The target, a DNA-binding PadR family transcriptional regulator from Nocardiopsis: METRRSRVLDLAVLGHLAEAPMHGYELRKRLDRELGLLRAFSYGSLYPRLRAMRCGGLVEADGDPSAAAGRRSRIVYRLTDDGRAALLRLLSDSAPAESDDECFGVHFTLFGRTRYEVRMRILAGRRHRLAQRLDALQEALGRLGGRDDPYTYELHRHRAEALRREIGWLDGLIERERRCAERDGAAGPPR

The starting design, a 64-residue minibinder: MIKMSDYMSKEEQELLIEFLLEKGILTEQDLKETEEHGVTDEVLYDLLVYFEDEFKEYRERKRR

Backbone model:
């Protein structure tokens, strides 16, 4: 019921429209190119969300006044001020990306359109959540001791190793972001 | 409230879908959507307007 699927698509749609107004085909193509490896997108999932965003005042649709005679105006979608505010609220709420792998993936692929502060919050927050999971798993391993349930023990150990690798990857990303921001910005992070 | 029957025959709608599939504009995933969220008239109209010139050329080639 709660629409993690809808949130991911909404964030992607609003993010792309924040860069430029575009037609639904153009938007679908960008979603496929940037997010298609993470999940399949379709017109059937995209257009209901566009319609809901229009009804909610987040997106408006304008006809193309330059349409040739005998052709209809093609529809161009653009964010309203409320849409920009909604995007900022969604991006500022890093909690879903911190604990949800799909949401993290979508946010991460949108880092090129995401402010530095938000990128760092997402990376650091996810690192923190994974560290909490690792701590819990290590505590469970301590209780098991490997004696009475060797397969559960081995599985937990394997999962702990995977978490450590992911945390190391996040640490590397965080450091790289910090160094890039220092280089770009003797003046601070971009807006 | 867009109805494709206001703009073209069902036969022409099928030709439009064929064109869109051949160009890769629609995918098999789009056709497998549920009845409520598949390729609706709104989607077809929007794509027709965007690709009107290309579809006209395609239609001419198919007519021979």
């Amino acid at each position: 019921m709660e629409t993690r699927r809808s949130r991911v698509l909404d964030l992607a749609v609003l993010g792309h429209l924040a860069e430029a107004p575009m037609h639904g085909y153009e938007l679908r193509k960008r979603l496929d190119r940037e997010l298609g490896l993470l999940r399949a997108f379709s017109y059937g999932s995209l257009y209901p969300r566009l319609r809901a965003m229009r009804c909610g005042g987040l997106v408006e649709a304008d006809g193309d006044p330059s349409a040739a005679a005998g052709r209809r105006s093609r529809i161009v979608y653009r964010l309203t001020d409320d849409g920009r505010a909604a995007l900022l609220r969604l991006l500022s709420d890093s909690a879903p990306a911190e604990s949800d792998d799909e949401c993290f993936g979508v946010h991460f692929t949108l880092f090129g359109r995401t402010r530095y502060e938000v990128r760092m919050r997402i990376l650091a927050g996810r690192r923190h959540r994974l560290a909490q999971r690792l701590d819990a798993l290590q505590e469970a391993l301590g209780r098991l001791g490997g004696r009475d349930d060797p397969y559960t023990y081995e599985l937990h150990r394997h999962r702990a190793e995977a978490l450590r690798r992911e945390i190391g990857w996040l640490d590397g990303l965080i450091e790289r972001e910090r160094r890039c921001a220092e280089r770009d910005g003797a003046a601070g992070p971009p807006r | 409230m867009i109805k494709m029957s206001d703009y073209m025959s069902k036969e022409e709608q099928e030709l439009l879908i064929e064109f869109l599939l051949e160009k890769g504009i629609l995918t098999e995933q789009d056709l497998k959507e549920t009845e409520e969220h598949g390729v609706t008239d709104e989607v077809l109209y929007d794509l027709l307007v965007y690709f009107e010139d290309e579809f006209k050329e395609y239609r001419e080639r198919k007519r021979r």

The site on the target combined three helical tyrosines, Y25, Y43 and Y47, with H23, E26 and several arginines, among them R28, R51 and the loop residues R72 and R74. The binder's third helix supplied most of the contacts, with help from its second helix and nearby loops. All structures and effects on binding came from a prediction model, so they are plausible estimates and not measurements.

With D30Y/Y50Q, predicted affinity fell steeply. Binder D30 had formed a salt bridge with target R28, while binder Y50 had rested against target H23, Y25 and R74 and hydrogen-bonded to E26. The variant could not be placed reliably on the target, leaving each replacement's share of the damage unknown.

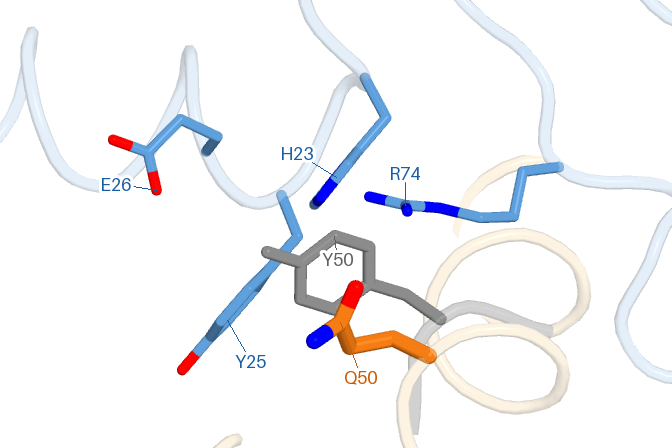
Y50Q, with the old side chain in gray, the new one in orange, and target H23, Y25, E26 and R74 in blue. In every panel, a dashed line is a polar contact in that particular model; the text follows the consensus of the predictions, so the two can differ.

V43Y/Y50Q was computed to be unfavorable. The binder's new tyrosine touched target Y43 and Y47 just as the valine had. Binder Q50 kept contact with target Y25 and hydrogen-bonded to R74 but lost H23 and E26, suggesting that a slim amide could not cover the surface the ring had covered.

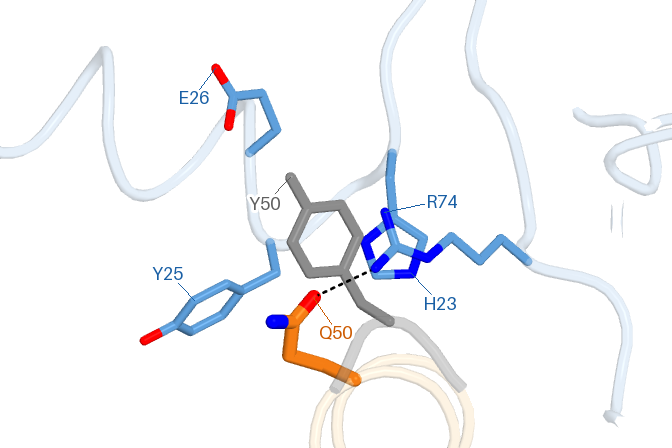
Y50Q beside target H23, Y25, E26 and R74.

Y7E/D46W lowered predicted affinity sharply and left no dependable binding mode. Binder Y7 had leaned on target R72, and binder D46 had sat against target H23 and Y47, hydrogen-bonding to both, through backbone in the case of H23. A bulky indole was probably a poor match for that polar spot.

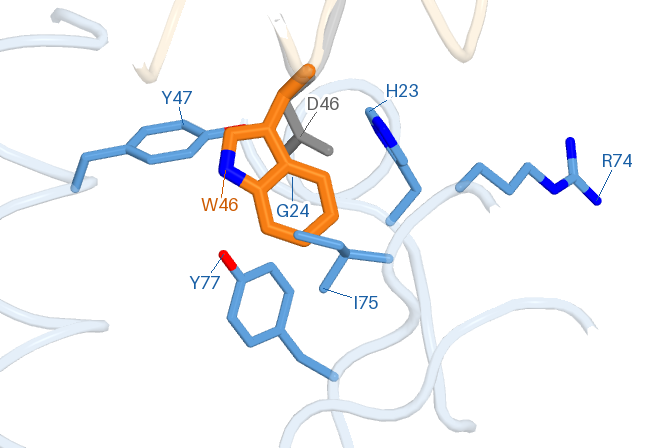
D46W laid onto the earlier pose, near target H23, Y47 and Y77.

For I25W/D46H, the computed effect was strongly unfavorable. Binder I25 had packed against target Y25 and made a backbone hydrogen bond to Y43, whereas the tryptophan only grazed them. The histidine touched target Y47 and I75 but made neither of the aspartate's hydrogen bonds. A new salt bridge from binder E52 to target R72 evidently did not compensate.

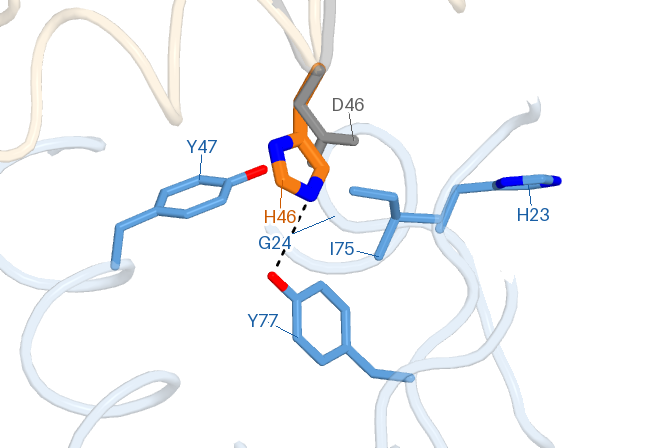
D46H among target H23, Y47, I75 and Y77.

Predicted affinity dropped a long way with Y45L/Y50I, and the complex became too uncertain to read. Binder Y45 had lain against target R72, and binder Y50 had reached target R74. Aromatic rings pack well against flat guanidinium groups, and the branched aliphatic side chains may have been poor substitutes.

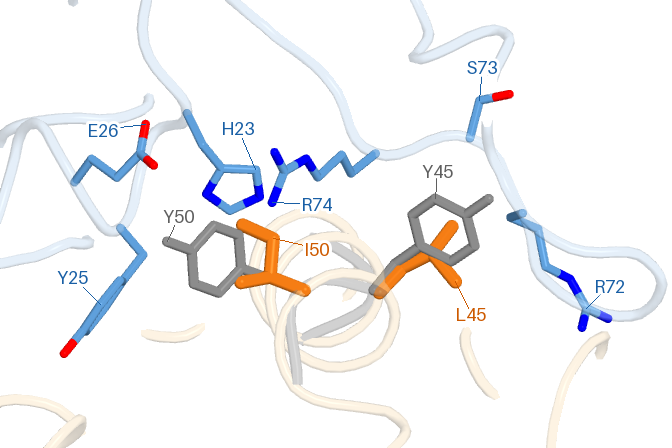
Y50I and Y45L laid onto the earlier pose, with target Y25, E26, R72 and R74.

D30N/F51W left predicted affinity essentially unchanged, so the starting design remained the running best. The asparagine still touched target Y43 but gave up the hydrogen bond to its backbone and the salt bridge to R28. The tryptophan took over the phenylalanine's contact with target Y25. Either the lost bonds mattered little, or new contacts, such as binder V39 against target Y47, offset them.

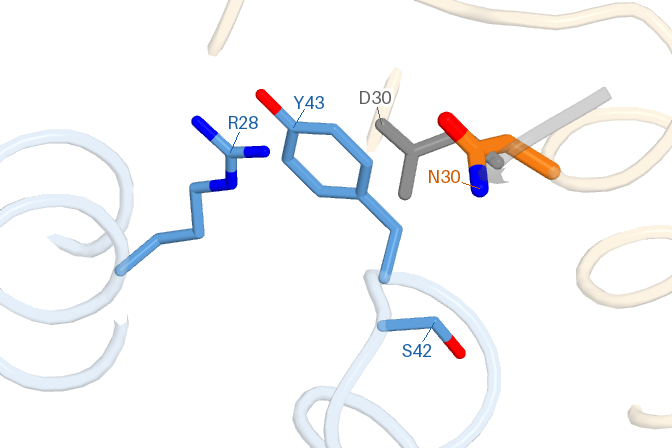
D30N near target R28, S42 and Y43.

L26K/L47T was computed to be highly unfavorable and gave no trustworthy complex. Both binder leucines had packed against target Y43, and L47 had also reached target Y25. A charged side chain and a small polar one presumably offered those rings too little nonpolar surface.

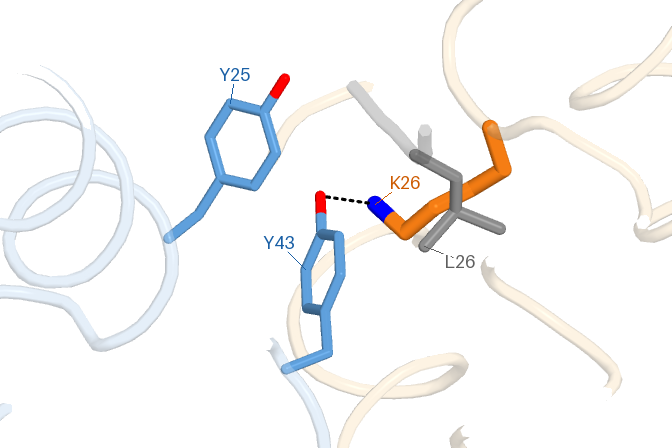
L26K beside target Y25 and Y43.

Y45D/D46L brought a large fall in predicted affinity, again without a reliable placement. It removed the binder ring that had met target R72 and the carboxylate beside target Y47. Leucine is close to aspartate in size but has no side-chain hydrogen bonding, and an aspartate one position earlier apparently could not stand in.

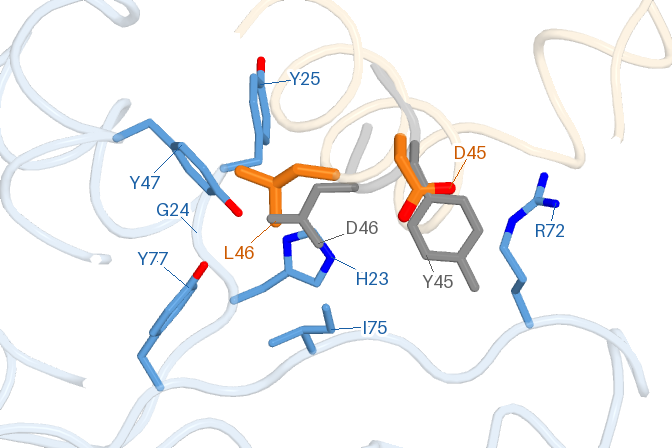
D46L and Y45D with target H23, Y47, R72 and Y77.

With T27W/D30T, predicted affinity fell. Binder T27 had only brushed target R28, and the tryptophan found no consistent partner. Binder T30 stayed against target Y43 without the aspartate's polar bonds. Since the asparagine variant had lost those at no net cost, other changes may have contributed, including the separation of binder I25 from target Y25.

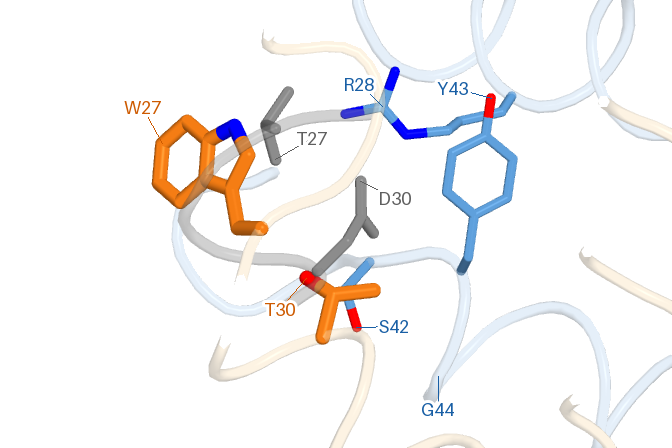
D30T and T27W near target R28, S42, Y43 and G44.

D30Q/D46T was computed to be very unfavorable. The binder's position was unresolved, so no new contacts could be examined. Two carboxylates had been removed from a face that met an arginine-rich site, and given the earlier tolerance of an amide at binder position 30, D46T was the likelier cause.

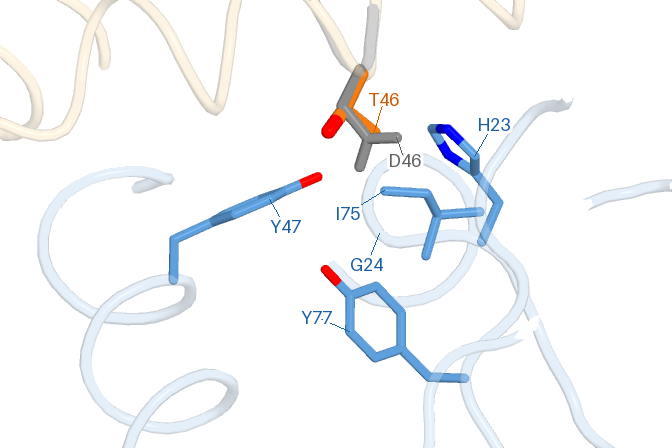
D46T laid onto the earlier pose, beside target H23, Y47 and Y77.

L47V/F51E reduced predicted affinity. The valine still reached target Y25 and Y43, while the glutamate exchanged the phenylalanine's packing against target Y25 for a hydrogen bond. Binder I25 also lost hold of that ring, which seemed better served by nonpolar cover than by a polar partner.

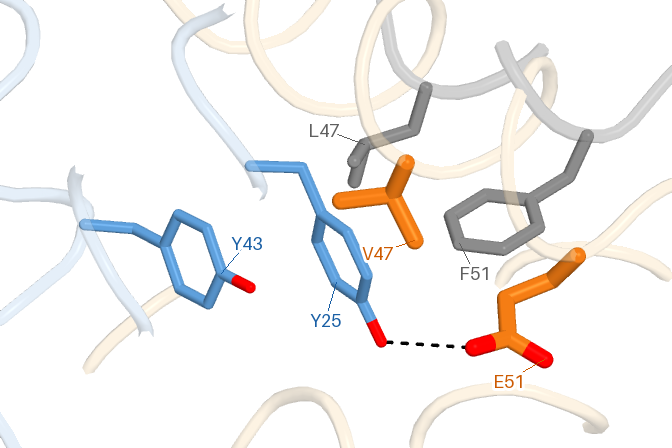
L47V and F51E with target Y25 and Y43.

Under D46F/E52Y, predicted affinity fell heavily, and no credible arrangement emerged. Binder E52 had made only glancing contact with target R71, so suspicion rested mainly on the phenylalanine, which could not reproduce the aspartate's hydrogen bond to target Y47.

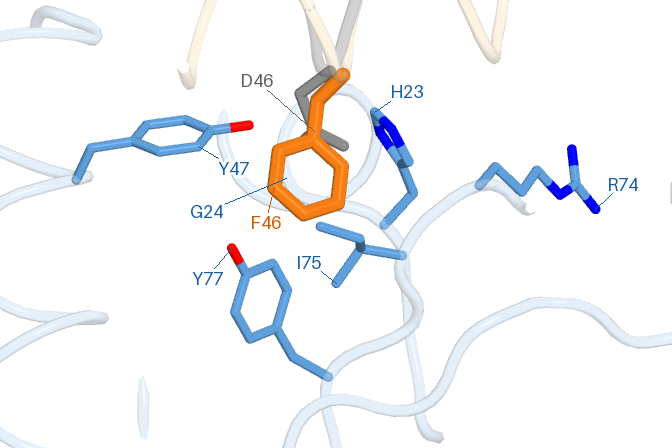
D46F laid onto the earlier pose, among target H23, Y47, I75 and Y77.

V49T/E52D raised predicted affinity and became the running best. Binder V49 had rested on target R72, S73 and R74; the threonine kept R72 and hydrogen-bonded to target H23. Binder D52, though shorter than the glutamate, formed a salt bridge with target R72. These polar contacts plausibly suited the basic loop and its surroundings, even as binder D30 lost its bridge to target R28, but neither replacement was tested alone.

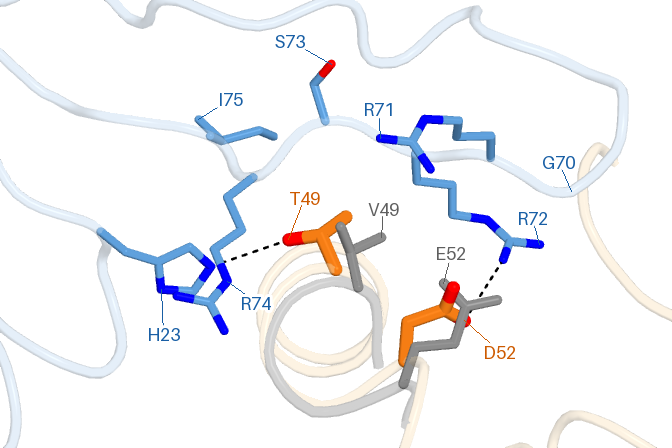
V49T and E52D with target H23 and the loop from G70 to I75.

D30E/L48W, added to that design, was computed to be favorable and was carried forward as the new running best. Binder D30 had by then merely touched target Y43. The glutamate, one methylene longer, restored the salt bridge to target R28 and the hydrogen bond to the Y43 backbone, and also touched S42. The tryptophan met target R72 as the leucine had, perhaps adding a cation–π interaction. Nearby, binder Y45 gained a hydrogen bond to the backbone of target S73, and binder T49 traded its bond to target H23 for a backbone bond to R74. The gain could not be divided between the two replacements.

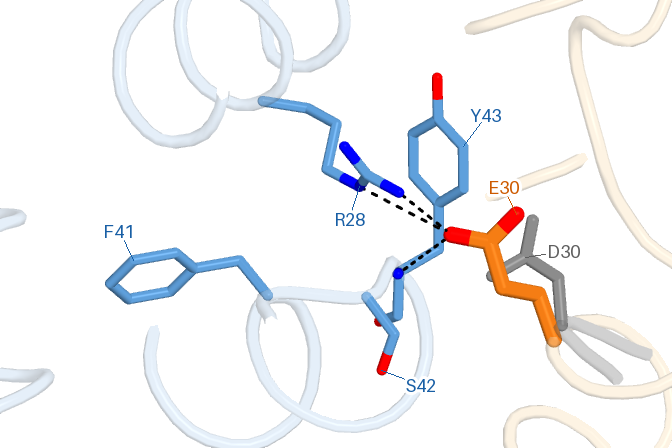
D30E beside target R28, F41, S42 and Y43.

Y45L/D46N lowered predicted affinity relative to this running best. The leucine preserved the tyrosine's current packing against target P65 and I75 but lost its hydrogen bond to the S73 backbone. The asparagine kept the aspartate's hydrogen bonds, which now included one to target Y77. The cost may therefore have come from the missing hydroxyl, the missing charge, or both.

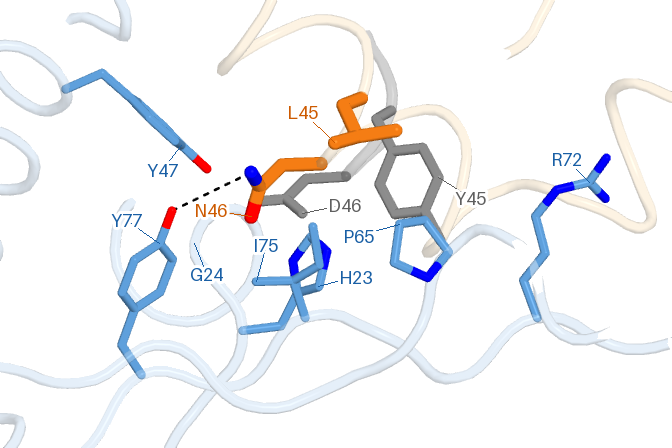
D46N and Y45L with target H23, Y47, P65, I75 and Y77.

The computed effect of E42D/L47F was unfavorable. Binder D42 kept the glutamate's salt bridge to target R51, and binder F47 added target H23 to the leucine's contacts with Y25 and Y43. However, binder T34 and V43 both came away from target Y43, suggesting that the larger ring disturbed neighbouring packing.

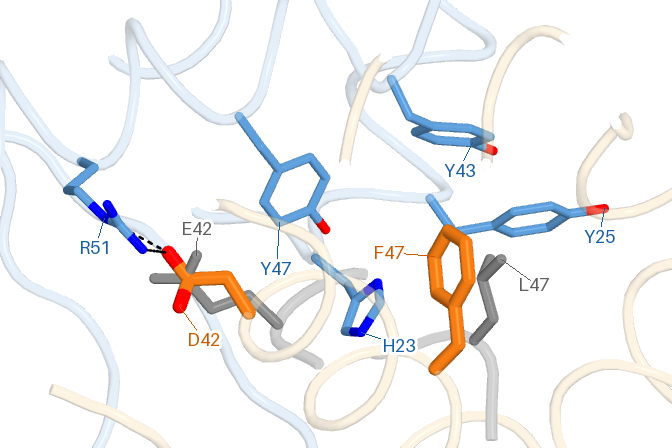
L47F and E42D near target H23, Y25, Y43, Y47 and R51.

The best design overall carried D30E/L48W/V49T/E52D, with a confidently modelled interface and a predicted affinity far above that of the start: MIKMSDYMSKEEQELLIEFLLEKGILTEQELKETEEHGVTDEVLYDLWTYFDDEFKEYRERKRR

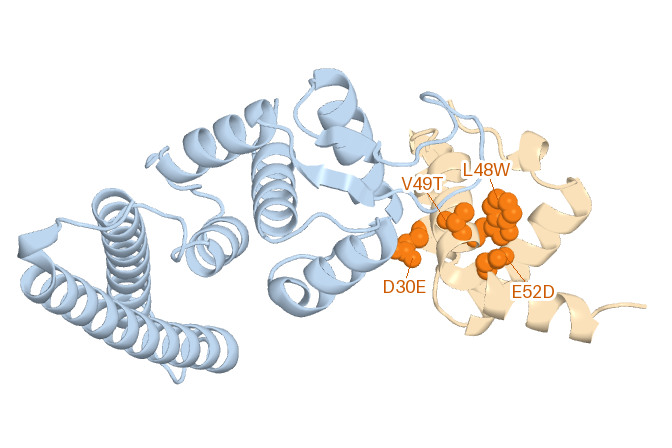
The final complex, with the target in pale blue, the binder in pale orange, and side chains that differ from the start as orange spheres.

Because every replacement came in a pair, the preferences at single positions remained inferences. The predictions favored a binder whose third helix carried the interface, with aspartate at 46 among target H23, Y47 and Y77, and tyrosines at 45 and 50. They favored nonpolar cover for target Y25 and Y43, supplied by binder I25, L26, V43, a leucine at 47 and an aromatic ring at 51. Around this core, they favored acids at binder positions 30, 42 and 52 to meet target R28, R51 and R72 respectively, with glutamate at 30 and aspartate at 52, and with binder W48 and T49 against the arginine-rich loop. The changes to avoid, by these predictions, were bulky or uncharged residues at binder position 46, loss of the rings at 45 and 50, resizing the leucine at 47, and polar or charged side chains in the nonpolar cover.